The target is an ANTAR domain-containing protein from Streptomyces, and the sequence used may be just one domain of it. The site is a mostly helical surface, with small and hydrophobic side chains flanked by polar ones and a short loop.

Target sequence: MSTDANTSATSMSATSTSAPAAGENEAVAELQGEVEQLRQAVWAHATVDQAIGVIVALGRLSPEAAWDVIRNASMHTNTKLRDVAQQIITFATTGDVPKEFRREIKRQMQREQESAARTTAEQ

The starting binder is an 83-residue minibinder: MEELRRLFEELVELGEEMARRYPNGEAIREAIENSREQFNEAERTGSFRRMESYFRALLNYLKGIVAARGDPEEFARRFRRFQ

In silico complex, binder last:
């Protein structure tokens, strides 16, 4: 009748396997690239949180003030937040960061530390 | 309140182990001391939100130290119970 069962199984498998396999490989490669970009974005957000932790713990600042340190340093140096955060973490682990960056972070931390002290004294 | 205090103590123990193992151990001990002071002050004022903030700050600090070593299996092993 209309069902050449032998033909449909062989033809569909061969055609489907070839066409879906080629398109599937391209789709898999695209997905792998998207996953890598998403992983990098997740790392960037985690890195900023980690840098906040560094500033809080070593600078004795509130989390809110620590965020201001990072944000202001990023704005003043025209450097992406992720890159500022990464350098803060590098400083905390090895200390190997550019002198200009170290100076900027210390300046921002001192500003926030002095601001916190004034608020307590005015209370 | 007791659960957050217990978790903070566990986190401090992890940090002390890291301080013995890592080259920047002296800085890690300083961070732990500062974090303990901030956490204890928040507890004295009855502020659960501040206690959680300082717990997370120490957690994120220690995560940064481990992440800088580039060992994701060690990162997951050390921090799973704090997620």
């Amino acid at each position: 009748m209309s069902t050449d069962a032998n033909t449909s199984a062989t033809s569909m498998s061969a055609t489907s396997t070839s066409a879906p396999a080629a398109g599937e490989n391209e789709a898999v490669a695209e997905l792998q690239g998207e996953v890598e970009q998403l992983r990098q974005a997740v790392w960037a957000h985690a890195t900023v949180d980690q840098a906040i932790g560094v500033i809080v713990a070593l600078g004795r600042l509130s989390p809110e003030a620590a965020w201001d340190v990072i944000r202001n340093a990023s704005m003043h140096t025209n450097t992406k937040l992720r890159d500022v955060a990464q350098q803060i973490i590098t400083f905390a682990t090895t200390g190997d960061v550019p002198k200009e960056f170290r100076r900027e972070i210390k300046r921002q931390m001192q500003r926030e530390q002095e601001s916190a002290a004034r608020t307590t004294a005015e209370q | 309140m007791e659960e957050l205090r217990r978790l903070f103590e566990e986190l401090v123990e992890l940090g002390e182990e890291m301080a013995r193992r890592y080259p920047n151990g002296e800085a890690i001990r300083e961070a732990i001391e500062n974090s303990r002071e901030q956490f204890n002050e928040a507890e004295r004022t009855g502020s659960f939100r501040r206690m959680e903030s300082y717990f997370r700050a120490l957690l994120n600090y220690l995560k940064g130290i481990v992440a800088a070593r580039g060992d994701p299996e060690e990162f997951a092993r050390r921090f799973r119970r704090f997620q």

Every structure and outcome here is computed, and none is measured. Each design edits the baseline, the best binder so far. Residues belong to the binder unless marked as the target's.

The first edit is A68L, in helix 3, where alanine rests against target T93. Computed binding goes down sharply. Leucine still meets T93, but the binder shifts and Y61 loses contact with target A57, suggesting too little room for the larger side chain.

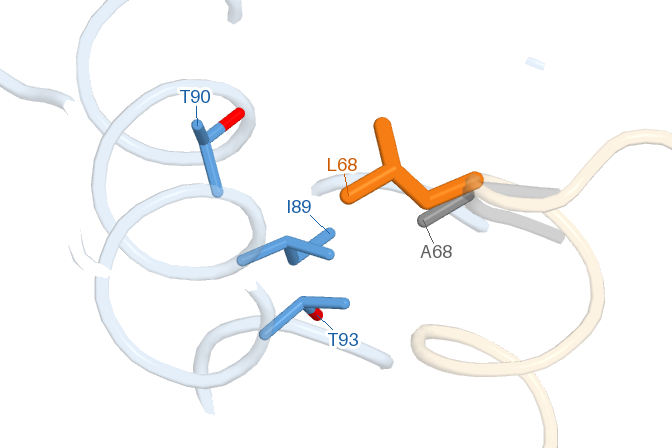
A68L near target I89, T90 and T93, with the old side chain gray, the new one orange and target residues blue. Only one of the repeated predictions is pictured each time, with dashes for its possible hydrogen bonds; the description keeps to bonds found in a majority of the models.

E37A and Y61S come together. E37, in helix 2, forms a salt bridge with target R60, while Y61, in helix 3, lies across target G53, V54, A57 and L58. The predicted effect is strongly negative. Neither replacement keeps a steady contact, and the binder docks differently. Removing both a charge pair and a broad hydrophobic contact probably explains this, though their shares cannot be separated.

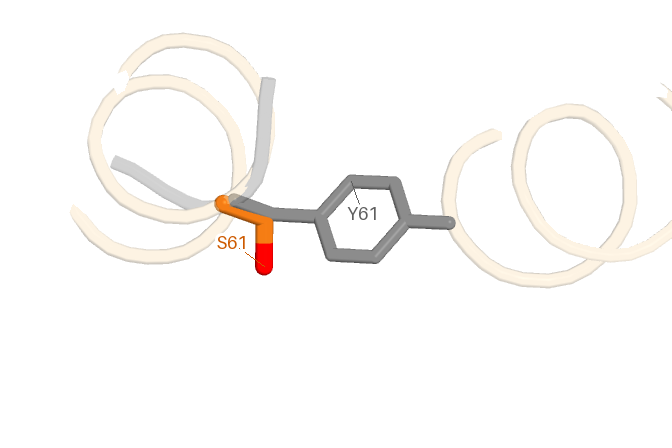
Y61S, with the old binder laid onto the new pose and no target residue close enough to draw.

The next design combines Q38P and I65V. Q38, in helix 2, hydrogen-bonds to the backbone of target L61, and I65, in helix 3, sits against target A92 and T93. Predicted affinity decreases greatly, and the binder cannot be placed reliably. Proline cannot donate that hydrogen bond and tends to disrupt helices, while valine shortens a hydrophobic contact. Either could contribute.

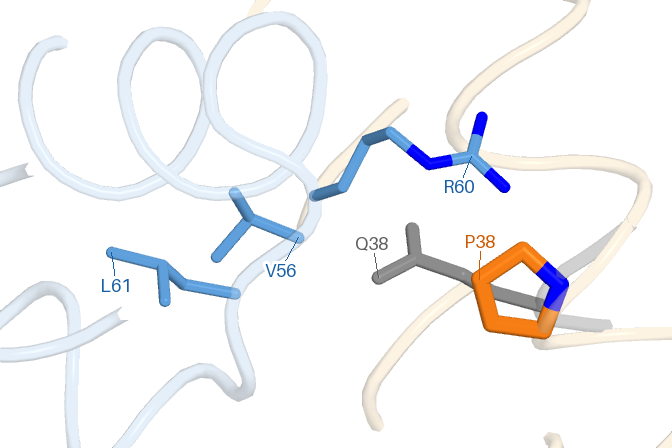
Q38P laid onto the earlier pose, near target V56, R60 and L61.

A57L and A67H replace two helix 3 alanines, which touch target V56 and W43 respectively. This design is expected to be a much weaker binder. No dependable pose emerges. Alanine lets a helix approach closely, so added bulk at either position may obstruct docking.

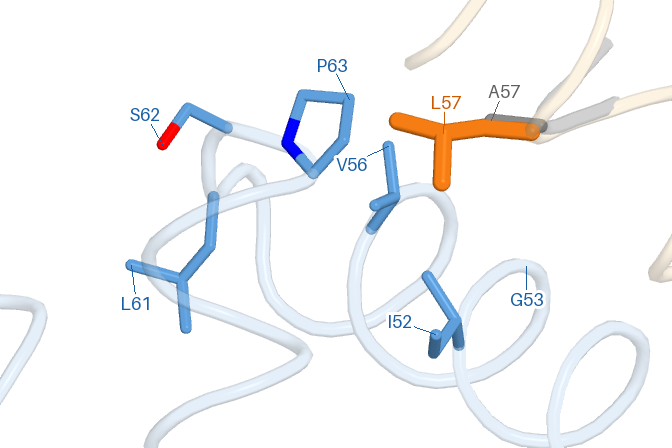
A57L laid onto the earlier pose, near target I52, G53, V56, L61, S62 and P63.

In helix 2, E37D edits the salt-bridge partner of target R60, and E41R edits a residue with no steady target contact. Predicted affinity increases, and both edits enter the baseline. D37 keeps the salt bridge, R41 stays clear of the target, and Y54 loses contact with target P63. The contacts do not explain the gain, and neither edit can be credited alone.

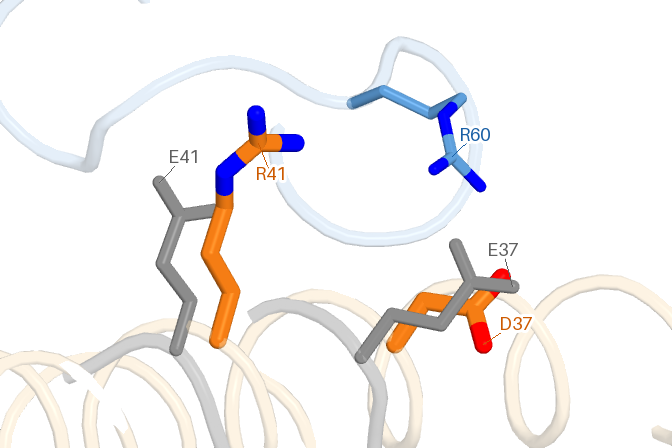
E37D and E41R, with target R60.

Q38Y is paired with Y61F. In the new baseline, Q38 still bonds to the backbone of target L61, and Y61 covers target G53, V54 and L58. Computed binding goes far down. Y38 leans on target R60, F61 meets target V54, A57 and L58, and E30 and F75 pick up contacts with target L58 and W43 respectively. Losing the glutamine's hydrogen bond or the hydroxyl of Y61 may outweigh this new packing.

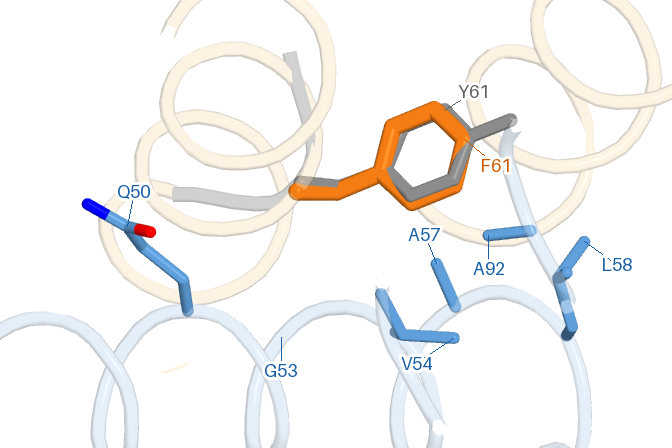
Y61F among target Q50, G53, V54, A57, L58 and A92.

R69F changes a helix 3 arginine that has no steady contact with the target. The predicted effect is large and negative, leaving the binder's placement uncertain. No lost contact accounts for this, although trading a charge for an aromatic ring might disturb the binder itself.

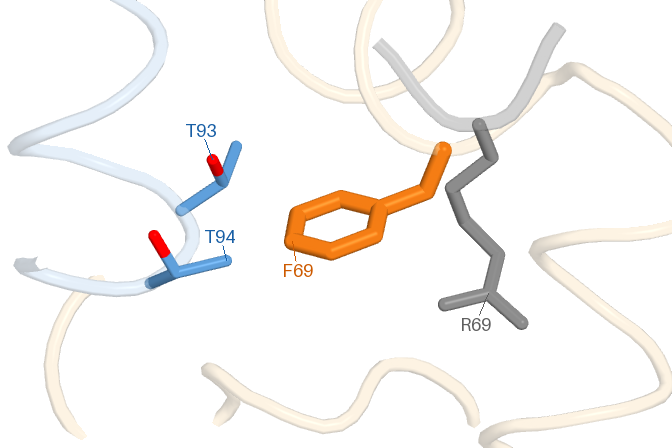
R69F laid onto the earlier pose, near target T93 and T94.

A67R replaces an alanine that now only grazes target Q50. Predicted affinity decreases steeply. Yet the arginine lies against target W43 and T47 and hydrogen-bonds to T47, Q50 and the W43 backbone. These contacts do not explain the drop. Confining a long, charged side chain may cost more than its new bonds return.

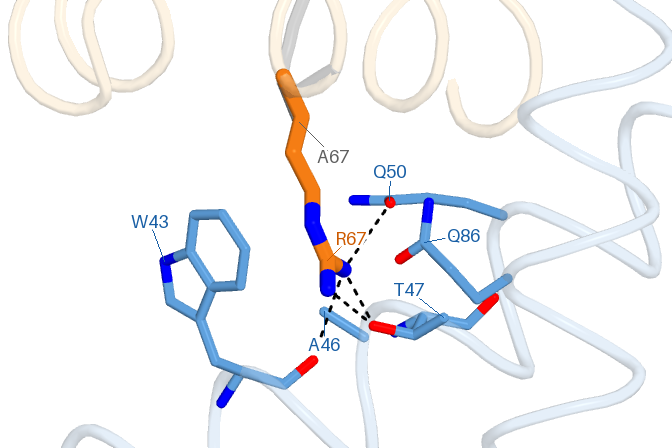
A67R near target W43, A46, T47, Q50 and Q86.

Y61E changes the tyrosine covering target G53, V54 and L58. The result is expected to be a far weaker binder. Glutamate makes no steady contact, and the binder adopts another pose. This nonpolar patch probably offers a carboxylate nothing to replace the water it would shed.

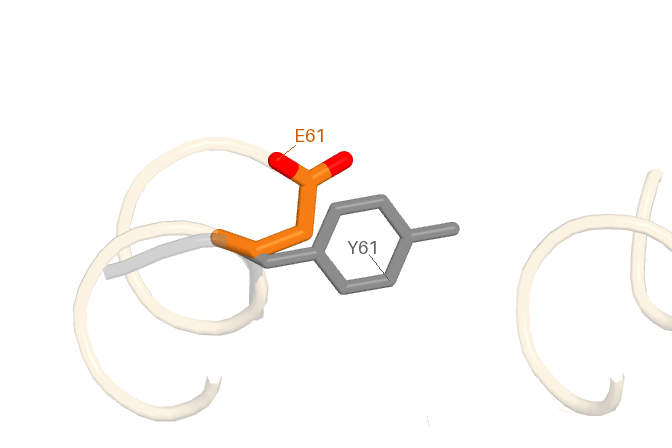
Y61E, with the old binder laid onto the new pose and no target residue within drawing range.

A27L and A31F enlarge two helix 2 alanines. Both brush target L58, and A31 also brushes target A57. Computed binding goes down heavily. The binder settles differently, with neither new side chain in steady contact. Although the nearby surface is hydrophobic, the gap may be too narrow for one or both.

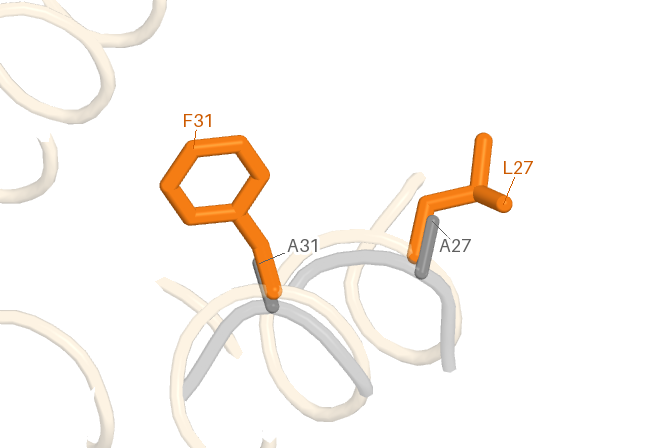
A31F and A27L, with the old binder laid onto the new pose and no target residue nearby.

A27K and Y61R put positive charges at the alanine skimming target L58 and the tyrosine over target G53, V54 and L58. The predicted effect is very negative. The pose changes, and neither residue holds a contact. Charge probably suits this patch poorly, as with Y61E, but the edit at 27 may also matter.

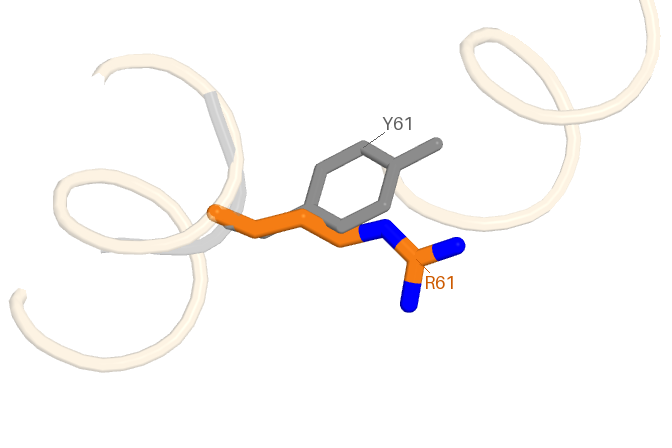
Y61R, with the old binder laid onto the new pose and no target residue close enough to show.

N24Q comes with I65V. N24, in a loop, hydrogen-bonds to the backbone of target A92 and touches target T93, while I65 rests on both. Predicted affinity decreases. Q24 keeps the T93 contact but loses the hydrogen bond, and V65 only just reaches T93. Elsewhere, R50 gains a salt bridge with target E64, and Y54 regains target P63. The looser hold around A92 likely outweighs those additions.

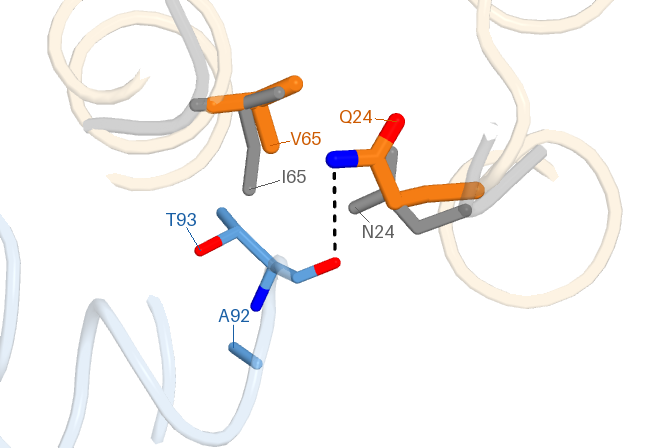
N24Q and I65V beside target A92 and T93.

F75S edits a helix 4 phenylalanine in only marginal contact with target Q50. Computed binding goes down a long way. Serine makes no steady contact, and the pose changes. So faint a contact hardly explains the loss, and the ring may instead support the binder's fold.

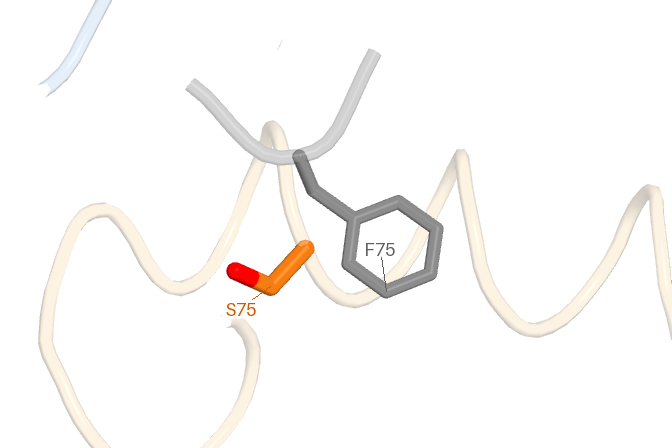
F75S, with the old binder laid onto the new pose and no target residue in range.

N24R and K63Y alter the loop asparagine at target A92 and T93 and a helix 3 lysine lying against target Q50. The design is expected to be a much weaker binder. R24 bonds to the backbone of target F91 and A92 and touches target T94, Y63 meets target W43, and Q38 gains contact with target R60. However, I65 loses target A92, and the contacts of 24 with T93 and 63 with Q50 disappear. The larger residues may disturb the original fit.

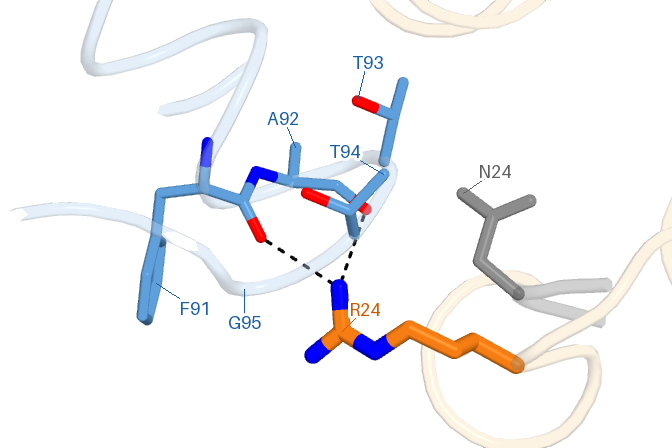
N24R near target F91, A92, T93, T94 and G95.

L58F changes a leucine in the binder's helix 3 that has no steady target contact. The predicted effect is positive, and F58 joins the baseline. The phenylalanine also stays off the target, but Y54 gains contacts with target S62 and P63. The benefit is probably indirect, perhaps through internal packing that repositions Y54.

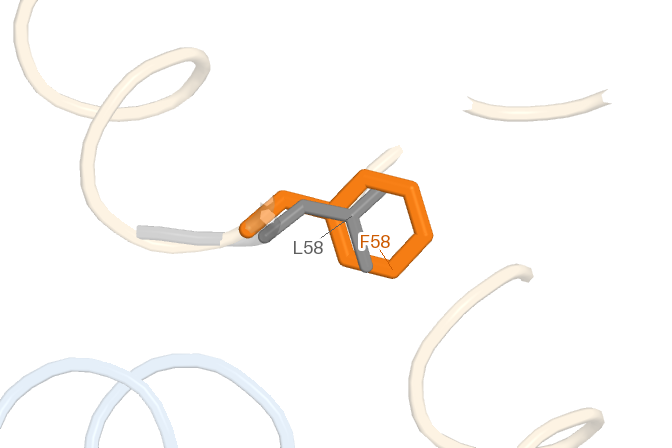
L58F, with no target residue close enough to draw.

Q38M and A67R replace the glutamine bonded to the backbone of target L61 and the alanine lightly touching target W43 and Q50. Predicted affinity decreases markedly, and no reliable pose is found. Methionine cannot supply the hydrogen bond, but A67R was very unfavorable alone, so the cost of Q38M is unclear.

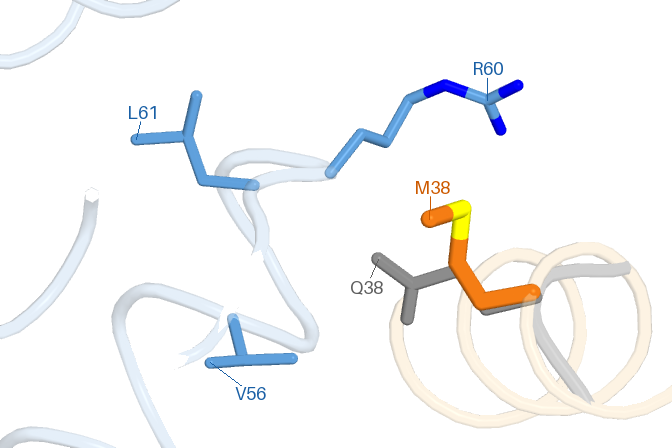
Q38M laid onto the earlier pose, near target V56, R60 and L61.

The best design carries E37D, E41R and L58F. It has a confidently modelled interface and is expected to be a stronger binder than the start: MEELRRLFEELVELGEEMARRYPNGEAIREAIENSRDQFNRAERTGSFRRMESYFRAFLNYLKGIVAARGDPEEFARRFRRFQ

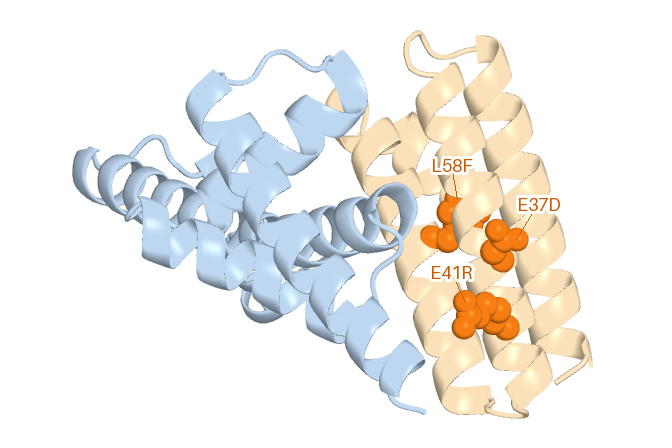
The final complex, with the target pale blue, the binder pale orange and side chains that differ from the start as orange spheres.

The predictions favor a binder whose helix 3 lies close against the target's hydrophobic surface. They support tyrosine at 61 over target G53, V54, A57 and L58, and, on the evidence of paired edits, isoleucine at 65 against target A92 and T93. Y54 and a small A57 cover target V56, while N60 and K63 meet target D49 and Q50.

Around this center, the favored design uses short or medium-length polar side chains. N24, N34 and Q38 hydrogen-bond to the backbone of target A92, A57 and L61 respectively, and N34 and an acidic D37 engage target R60. Away from close contact, the predictions favor F58, R69 and F75, with R41 supported only alongside D37.

They disfavor charge at 61 and bulk at 67 or 68, and, less conclusively, larger residues at binder positions 24, 27, 31 and 57. Extra contacts alone do not raise predicted affinity here, so preserving the close fit is the safer guide.